# Redesigning a nanobody against an RNA polymerase sigma-70 domain-containing protein

Target sequence: MHYLEDHSSHVENNHMSADLSANRSASLRNALGLLDERSRDILEQRWLSEDKQTLHQLAAKYDVSAERIRQLEKNAMNKLRGAIGS

Starting nanobody sequence: EVQLVESGGGLVQAGGSLRLSCAASGSISSILITGWYRQAPGKQRVVVASILLHVLPYYSNSVKGRFTISRDNAKNTVYLQMNSLKPEDTAVYYCWLYDGDSTDYWGQGTQVTVSS

In silico complex, binder last:
Amino acid sequence: MHYLEDHSSHVENNHMSADLSANRSASLRNALGLLDERSRDILEQRWLSEDKQTLHQLAAKYDVSAERIRQLEKNAMNKLRGAIGS
Amino acid sequence: EVQLVESGGGLVQAGGSLRLSCAASGSISSILITGWYRQAPGKQRVVVASILLHVLPYYSNSVKGRFTISRDNAKNTVYLQMNSLKPEDTAVYYCWLYDGDSTDYWGQGTQVTVSS
Repeated sequence: MHYLEDHSSHVENNHMSADLSANRSASLRNALGLLDERSRDILEQRWLSEDKQTLHQLAAKYDVSAERIRQLEKNAMNKLRGAIGS
Repeated sequence: EVQLVESGGGLVQAGGSLRLSCAASGSISSILITGWYRQAPGKQRVVVASILLHVLPYYSNSVKGRFTISRDNAKNTVYLQMNSLKPEDTAVYYCWLYDGDSTDYWGQGTQVTVSS
């Protein structure tokens, strides 16, 4: 078991999984806040909004190539993965 | 090649619940985000819920508090628990996966119909 200390009872795996998921979500949200503003905006507009933006729309917004946006997205993703662990 | 297979759709009365499942198979090197879109008749396909990097959920405003997205611990199956269903939730629901590089994968869609 890689969970927090499970002392008090035979708490069901569902509770432990929910607590772990909530903690990891908070960690990822914090890591998003530590990204530079452009990288955070790219991830938020691409994936965390009602109106999903394309690479080309963001490329136009930031006056860079779509490939540059893709690279910024990939780099931000790797930073987030590092911040929450494997 | 990744294949996504949805299940769990069907007909349900308003106020009811359904649980959608999406099993992913094939060669998956990485997953940036996975989740669910839906398309109502005559409308555009729109996001319902997603999970970023296996941990951070997103919900559209229309489903917050009613729907819950989750993953199997084996990480090859994503679920959408849909509670307090409304007729406006009637749509084809599509499982979706983006690997973070350039490739989107879509399931075939599963019909959810909510009768009043």

The site on this sigma-70 domain-containing protein combines helices with a loop running from Leu48 to Lys52. The target offers the nonpolar side chains of Leu28, Trp47, Leu48, Met77, Leu80 and Ile84 among charged residues that include Arg46, Glu50, Glu73, Lys74 and Arg81. The nanobody's second binding loop, CDR2, meets the target's Leu28 and loop, while CDR1 and CDR3 both reach target Trp47.

Residues are numbered sequentially along each chain, without an antibody numbering scheme. All structures and binding effects described here are computed, not measured.

## Trp96→Thr/Asp101→Tyr

Predicted binding strength for the Trp96→Thr/Asp101→Tyr candidate seems lower than for the starting design. Originally, Trp96 rests against target Trp47 and the Asp101 backbone hydrogen-bonds to target Arg70. The candidate cannot be placed reliably on the target, so its contacts offer no explanation, and it is dropped.

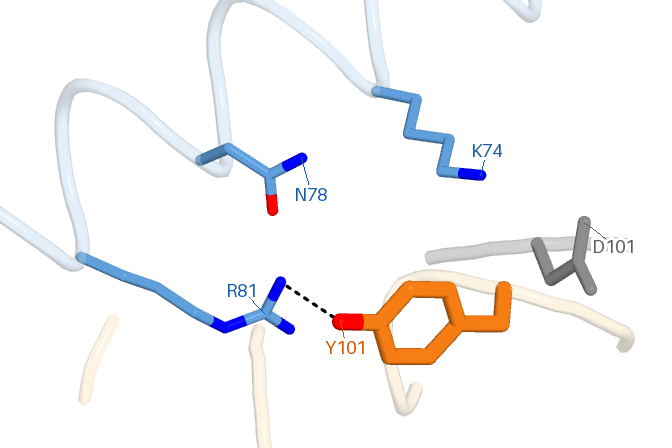
Asp101→Tyr with target Lys74, Asn78 and Arg81, showing the old side chain in gray, the new in orange and target residues in blue. Each close-up shows one of several predicted models, with close polar atoms joined by dashes; the text counts only contacts that most of the models share.

## Ile33→Val/Val55→Ala

Computed affinity after Ile33→Val/Val55→Ala stands far above that of the starting design. In CDR1, the shorter Val33 still touches target Trp47; in CDR2, Ala55 keeps target Arg24 but gives up Leu28. Binder Leu52 and Leu53 now reach target Met77, and binder Ser30 hydrogen-bonds to target Arg81, suggesting that less bulk allows a closer fit. Both mutations are carried forward.

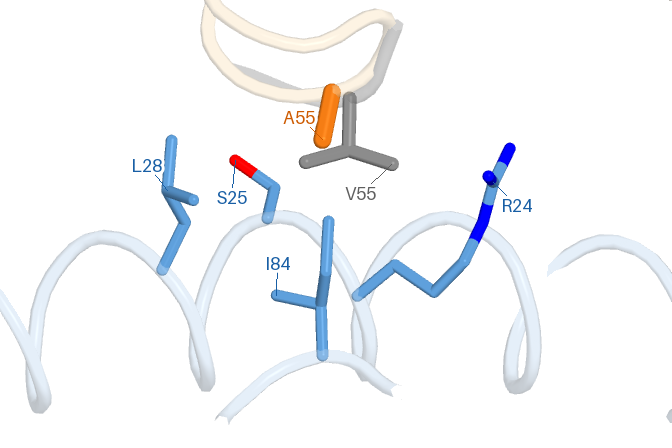
Val55→Ala with target Arg24, Ser25, Leu28 and Ile84.

## Leu52→Trp/Leu56→Trp

According to the prediction, the Leu52→Trp/Leu56→Trp candidate binds far worse than the best design so far. The two CDR2 indoles touch more target residues than the leucines do, but the nanobody shifts: its Val33 leaves target Trp47, and its Leu53 leaves target Leu28 and Met77. The rings probably displace their neighbors.

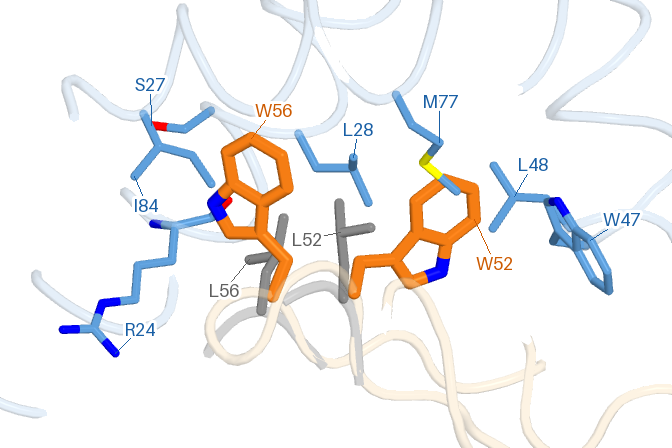
Leu52→Trp/Leu56→Trp with target Arg24, Leu28, Trp47 and Met77, the old binder overlaid on the new pose.

## Ala55→Val

Modelled binding strength for the Ala55→Val candidate seems level with the best design so far. Valine adds contact with target Leu28 and Ile84 to no evident benefit, so alanine stays. Since this candidate differs from the start only by Ile33→Val, that mutation probably accounts for most of the earlier gain.

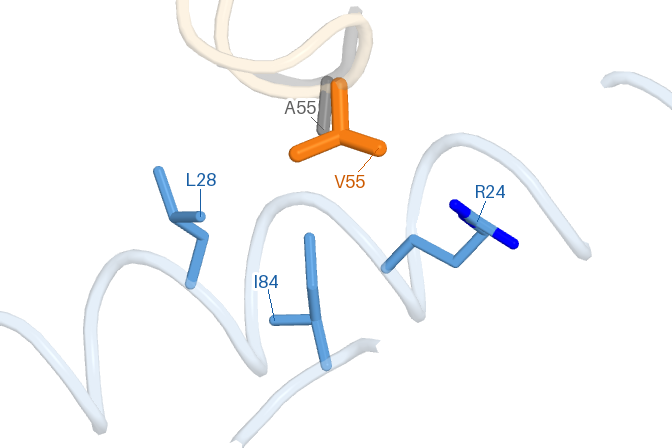
Ala55→Val with target Arg24, Leu28 and Ile84.

## Leu56→Phe/Gly100→Ala

Expected affinity after Leu56→Phe/Gly100→Ala stands level with that of the best design so far. In a shifted pose, Phe56 keeps target Leu28 and trades Arg29 and Leu48 for Ile84, perhaps an even exchange of packing. Ala100 in CDR3 only grazes target Lys74. Neither mutation is kept.

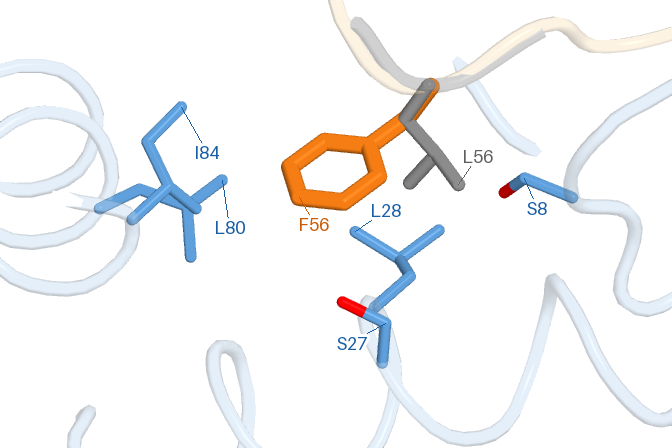
Leu56→Phe with target Leu28, Leu80 and Ile84, the old binder overlaid on the new pose.

## Leu53→Phe

The Leu53→Phe candidate is predicted to bind far worse than the best design so far. This CDR2 position retains target Leu28, Met77, Leu80 and Arg81 and adds Ile84, while binder Tyr58 loses a hydrogen bond to the target's Ser49 backbone. The rigid ring may fit poorly, but the contacts do not explain so large a loss.

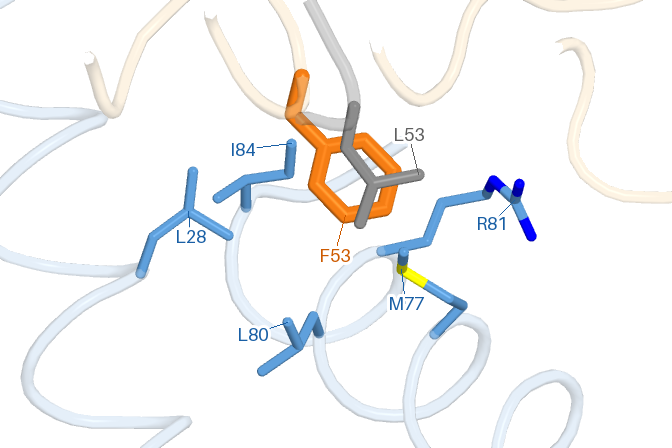
Leu53→Phe with target Leu28, Met77, Leu80, Arg81 and Ile84.

## Leu52→Ile/Tyr58→Gly

Computed binding strength for the Leu52→Ile/Tyr58→Gly candidate seems far lower than for the best design so far. Tyr58 in CDR2 lies against target Leu48 and Ser49 and hydrogen-bonds to Ser49 and Glu50; glycine surrenders nearly all of this. Ile52 exchanges target Leu28 for Trp47. Uncovering the target loop is a plausible cause, though either mutation could contribute.

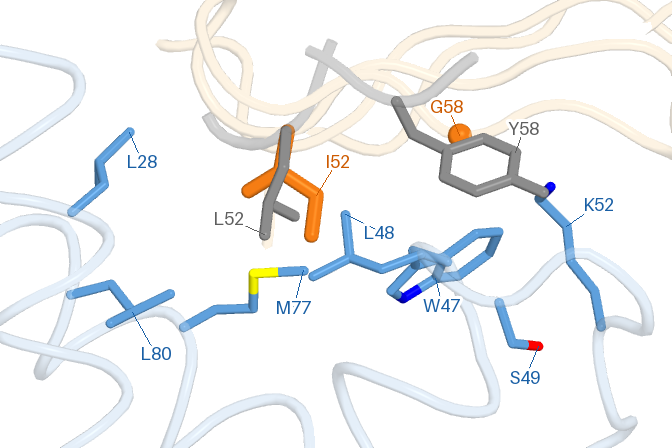
Leu52→Ile/Tyr58→Gly with target Leu28, Trp47, Leu48, Ser49 and Met77.

## Trp96→Glu/Tyr98→Phe

Predicted affinity after Trp96→Glu/Tyr98→Phe stands level with that of the best design so far. In CDR3, Glu96 replaces packing against target Trp47 with a salt bridge to target Lys52. Phe98 loses the tyrosine's hydrogen bonds to target Arg46 and Glu73, but its ring still covers Trp47 and Glu73. Gains and losses may cancel, and the pair is not adopted.

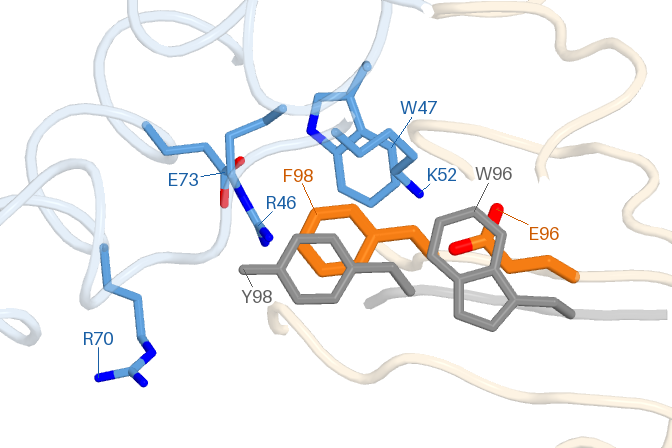
Trp96→Glu/Tyr98→Phe with target Arg46, Trp47, Lys52 and Glu73.

## Pro57→Lys/Tyr58→Thr

According to the prediction, the Pro57→Lys/Tyr58→Thr candidate binds far worse than the best design so far. Lys57 finds no lasting partner, and Thr58 holds only target Leu48, without the tyrosine's hydrogen bonds. Threonine is probably too short to span the target loop, and removing proline may also loosen CDR2.

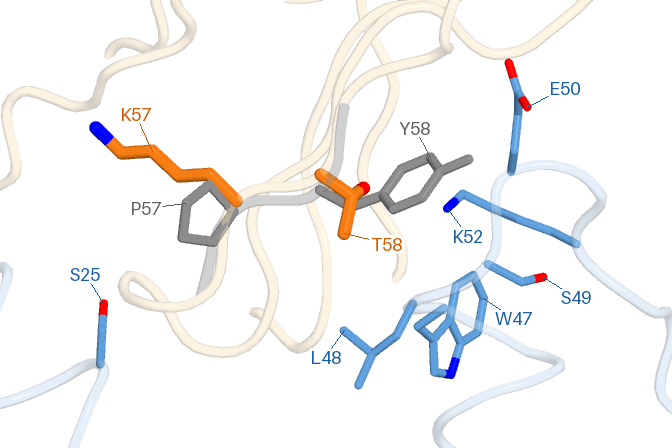
Pro57→Lys/Tyr58→Thr with target Ser25, Leu48, Ser49 and Glu50.

## Gly100→Asp

Modelled binding strength for the Gly100→Asp candidate seems higher than for the best design so far. Glycine merely brushes target Lys74 and Arg81, whereas aspartate forms a salt bridge with Arg81. Binder Ser30 loses its bond to that arginine, and binder Ser102 gains contact with target Arg70. A negative charge appears to suit this basic patch, and Asp100 is carried forward.

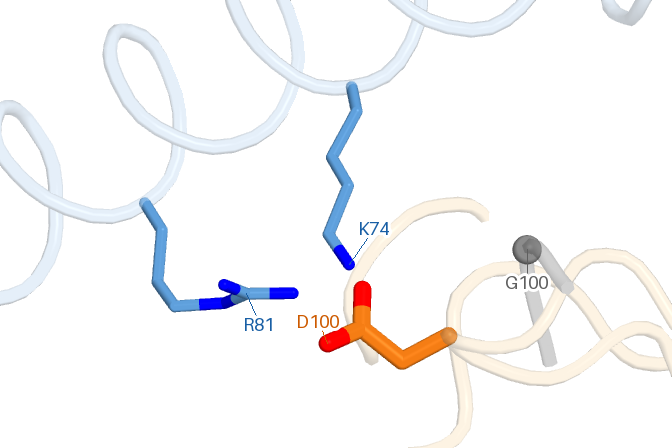
Gly100→Asp with target Lys74 and Arg81.

## Leu32→Asn/Tyr58→Trp

Computed affinity after Leu32→Asn/Tyr58→Trp stands above that of the best design so far. Asn32 in CDR1 preserves contact with target Met77 and adds a hydrogen bond to Arg81. Trp58 exchanges the tyrosine's hydrogen bonds for broader packing across target Leu48, Ser49, Glu50 and Lys52. Binder Asp100 loses its salt bridge, while binder Asp101 gains one with target Lys74. Both mutations are kept, and their contributions cannot be separated.

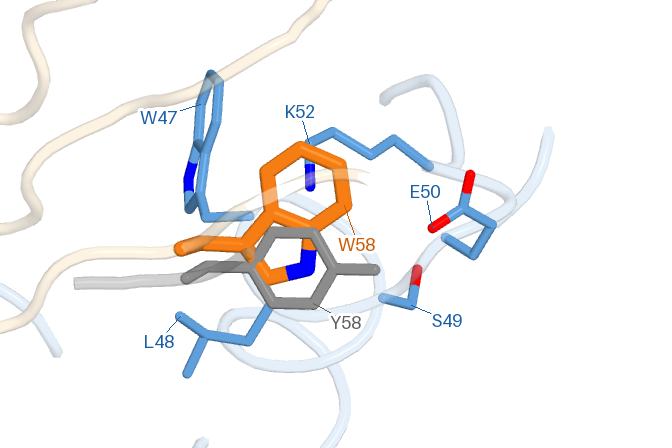
Tyr58→Trp with target Trp47, Leu48, Ser49, Glu50 and Lys52.

## Ser50→Asp/Ala55→Ser

The Ser50→Asp/Ala55→Ser candidate is expected to bind far worse than the best design so far. Before these CDR2 mutations, Ser50 skims target Trp47, and Ala55 touches target Arg24 and Leu28 while its backbone bonds to Ser25. Added polarity near nonpolar surfaces may be costly, but without a dependable model of the complex this is conjecture.

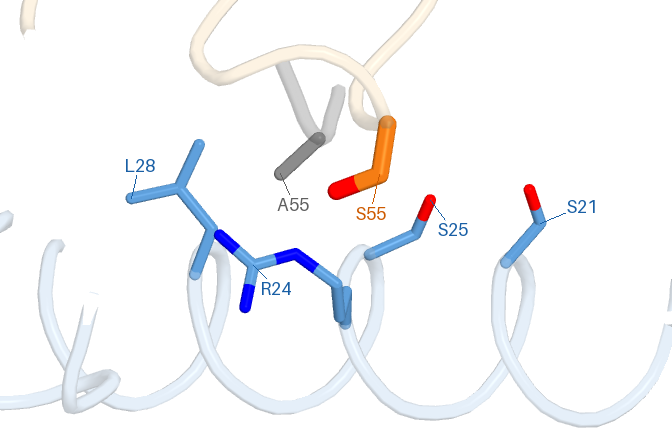
Ala55→Ser with target Ser21, Arg24, Ser25 and Leu28, the candidate overlaid on the earlier pose.

## Tyr98→Arg/Asp101→Pro

Predicted binding strength for the Tyr98→Arg/Asp101→Pro candidate seems far lower than for the best design so far. Arg98 still touches target Trp47, but forfeits the hydrogen bonds to target Arg46 and Glu73 and brings a like charge near Arg46. Pro101 removes the salt bridge to target Lys74. Both changes probably worsen the charge match.

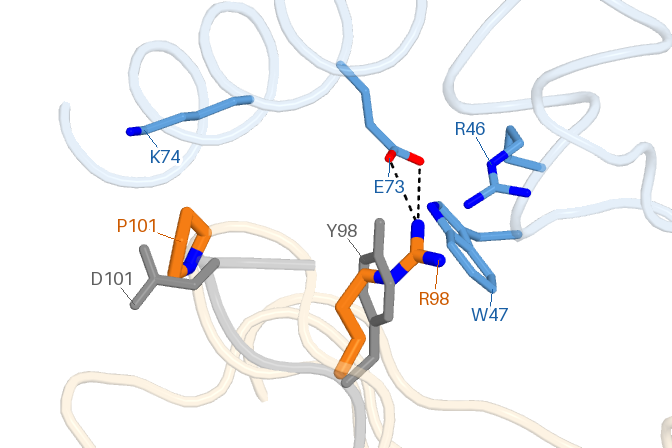
Tyr98→Arg/Asp101→Pro with target Arg46, Trp47, Glu73 and Lys74.

## Ala55→Gly/Trp58→Met

Modelled affinity after Ala55→Gly/Trp58→Met stands far below that of the best design so far. Gly55 keeps the backbone bond to target Ser25 but loses packing against Arg24 and Leu28. The narrower Met58 no longer reaches target Lys52. Reduced coverage and greater flexibility in CDR2 may both contribute.

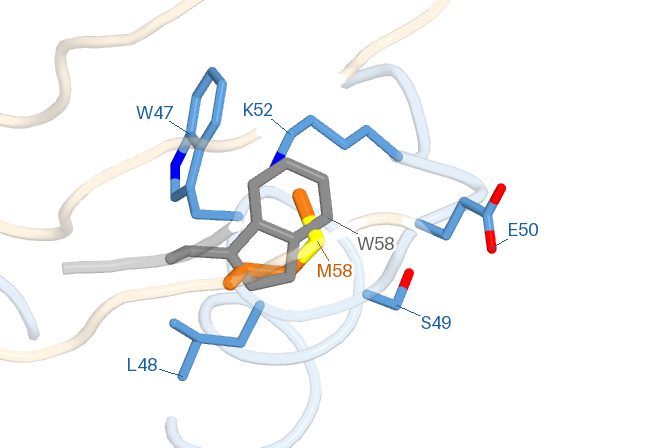
Trp58→Met with target Trp47, Leu48, Ser49, Glu50 and Lys52.

## Thr34→Glu/Ala55→Val

According to the prediction, the Thr34→Glu/Ala55→Val candidate binds about as well as the best design so far. Position 34 in CDR1 makes no persistent target contact in either form, and Val55 has the same partners as alanine. Neither mutation is retained.

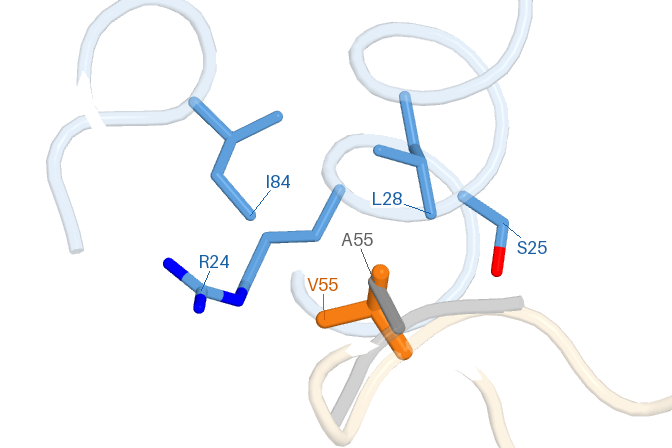
Ala55→Val with target Arg24, Ser25, Leu28 and Ile84.

## His54→Phe

Computed binding strength for the His54→Phe candidate seems level with the best design so far. In CDR2, Phe54 and Leu53 gain backbone hydrogen bonds to target Arg24, which histidine scarcely touches. Binder Leu53 also loses target Leu28, possibly offsetting the gain, and histidine stays.

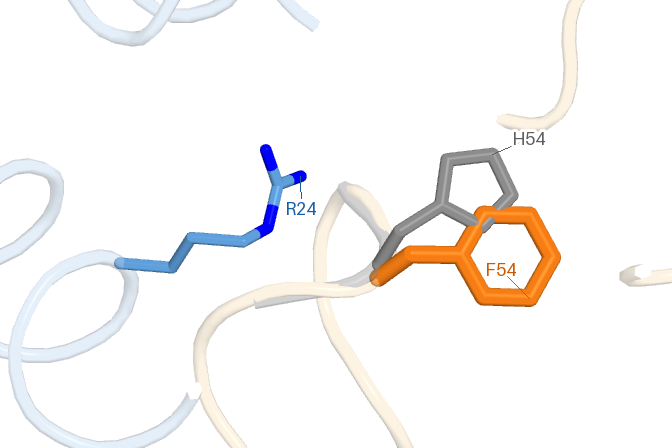
His54→Phe with target Arg24.

## Leu52→Phe/Trp58→Phe

Expected affinity after Leu52→Phe/Trp58→Phe stands below that of the best design so far. Phe52 adds target Leu43, Trp47 and Leu80 to the leucine's partners, while Phe58 loses target Lys52. Crowding at the first position or thinner coverage at the second could outweigh the added packing.

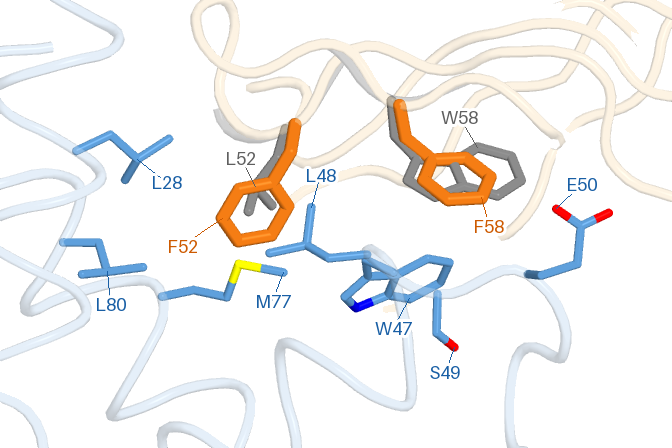
Leu52→Phe/Trp58→Phe with target Leu28, Trp47, Leu48, Glu50 and Leu80.

## Tyr98→Pro/Ser102→Met

The Tyr98→Pro/Ser102→Met candidate is predicted to bind far worse than the best design so far. Pro98 keeps target Trp47 but loses Arg46 and Glu73, and Met102 loses the serine's contact with target Arg70. Binder Leu52 also parts from target Leu28 and Leu48, suggesting that the disturbance spreads beyond CDR3.

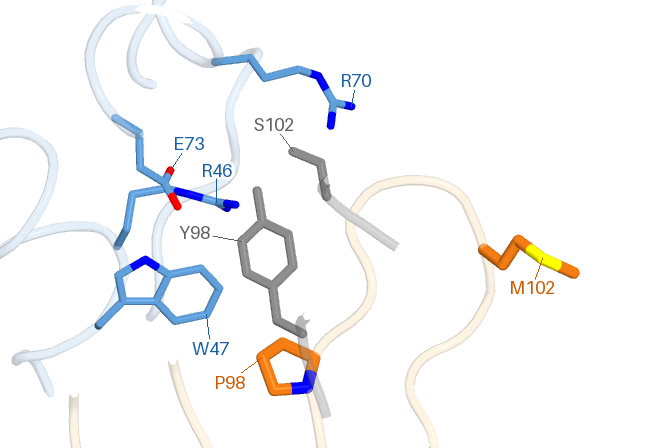
Tyr98→Pro/Ser102→Met with target Arg46, Trp47, Arg70 and Glu73.

## Tyr98→Asp/Asp100→His

Modelled binding strength for the Tyr98→Asp/Asp100→His candidate seems far lower than for the best design so far. The short Asp98 touches target Trp47 but no longer engages Arg46 or Glu73. His100 only grazes target Lys74 and removes a negative charge beside the basic patch. The missing ring and the missing charge may both matter.

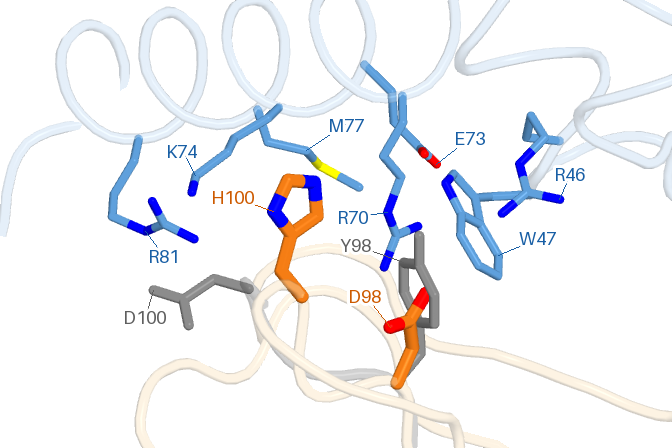
Tyr98→Asp/Asp100→His with target Arg46, Trp47, Glu73, Lys74 and Arg81.

## The resulting design

The best design overall carries Leu32→Asn/Ile33→Val/Val55→Ala/Tyr58→Trp/Gly100→Asp. Its predicted binding is far stronger than that of the start, and its interface is modelled with confidence.

Final sequence: EVQLVESGGGLVQAGGSLRLSCAASGSISSINVTGWYRQAPGKQRVVVASILLHALPWYSNSVKGRFTISRDNAKNTVYLQMNSLKPEDTAVYYCWLYDDDSTDYWGQGTQVTVSS

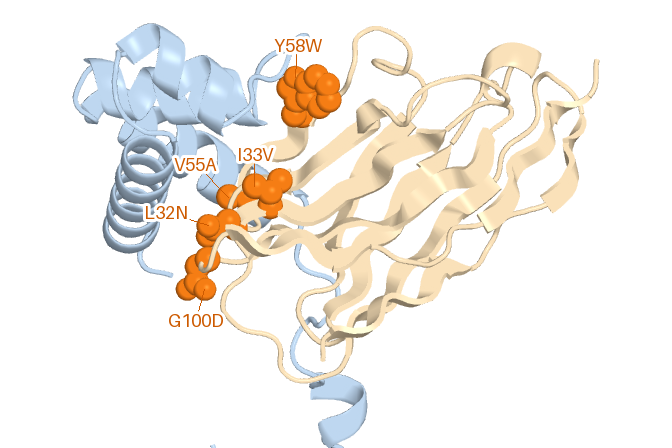
The final complex, with the target in pale blue, the binder in pale orange and side chains that differ from the start as orange spheres.

## What this target wants from a binder

Over the target's nonpolar surface, the predictions favor moderately sized aliphatic side chains: valine at binder position 33 against target Trp47, and leucines at binder positions 52 and 53 against target Leu28 and Met77. Binder position 55 accepts alanine or valine, and position 56 appears to accept leucine or phenylalanine.

They also favor two aromatic residues. Binder position 58 does best with tryptophan or tyrosine across the target loop. Binder position 98 does best with a ring against target Trp47 and Glu73; tyrosine adds hydrogen bonds, although phenylalanine is tolerated alongside Trp96→Glu. Near target Lys74 and Arg81, the favored design supplies polar and acidic partners in Asn32, Asp100 and Asp101.

The predictions argue against aromatic bulk at binder positions 52 and 53, even when it adds contacts, against small or flexible residues at 58, and against charged residues or proline at 98. Apart from Leu53→Phe, these warnings rest on paired mutations, so they describe recurring patterns rather than isolated effects.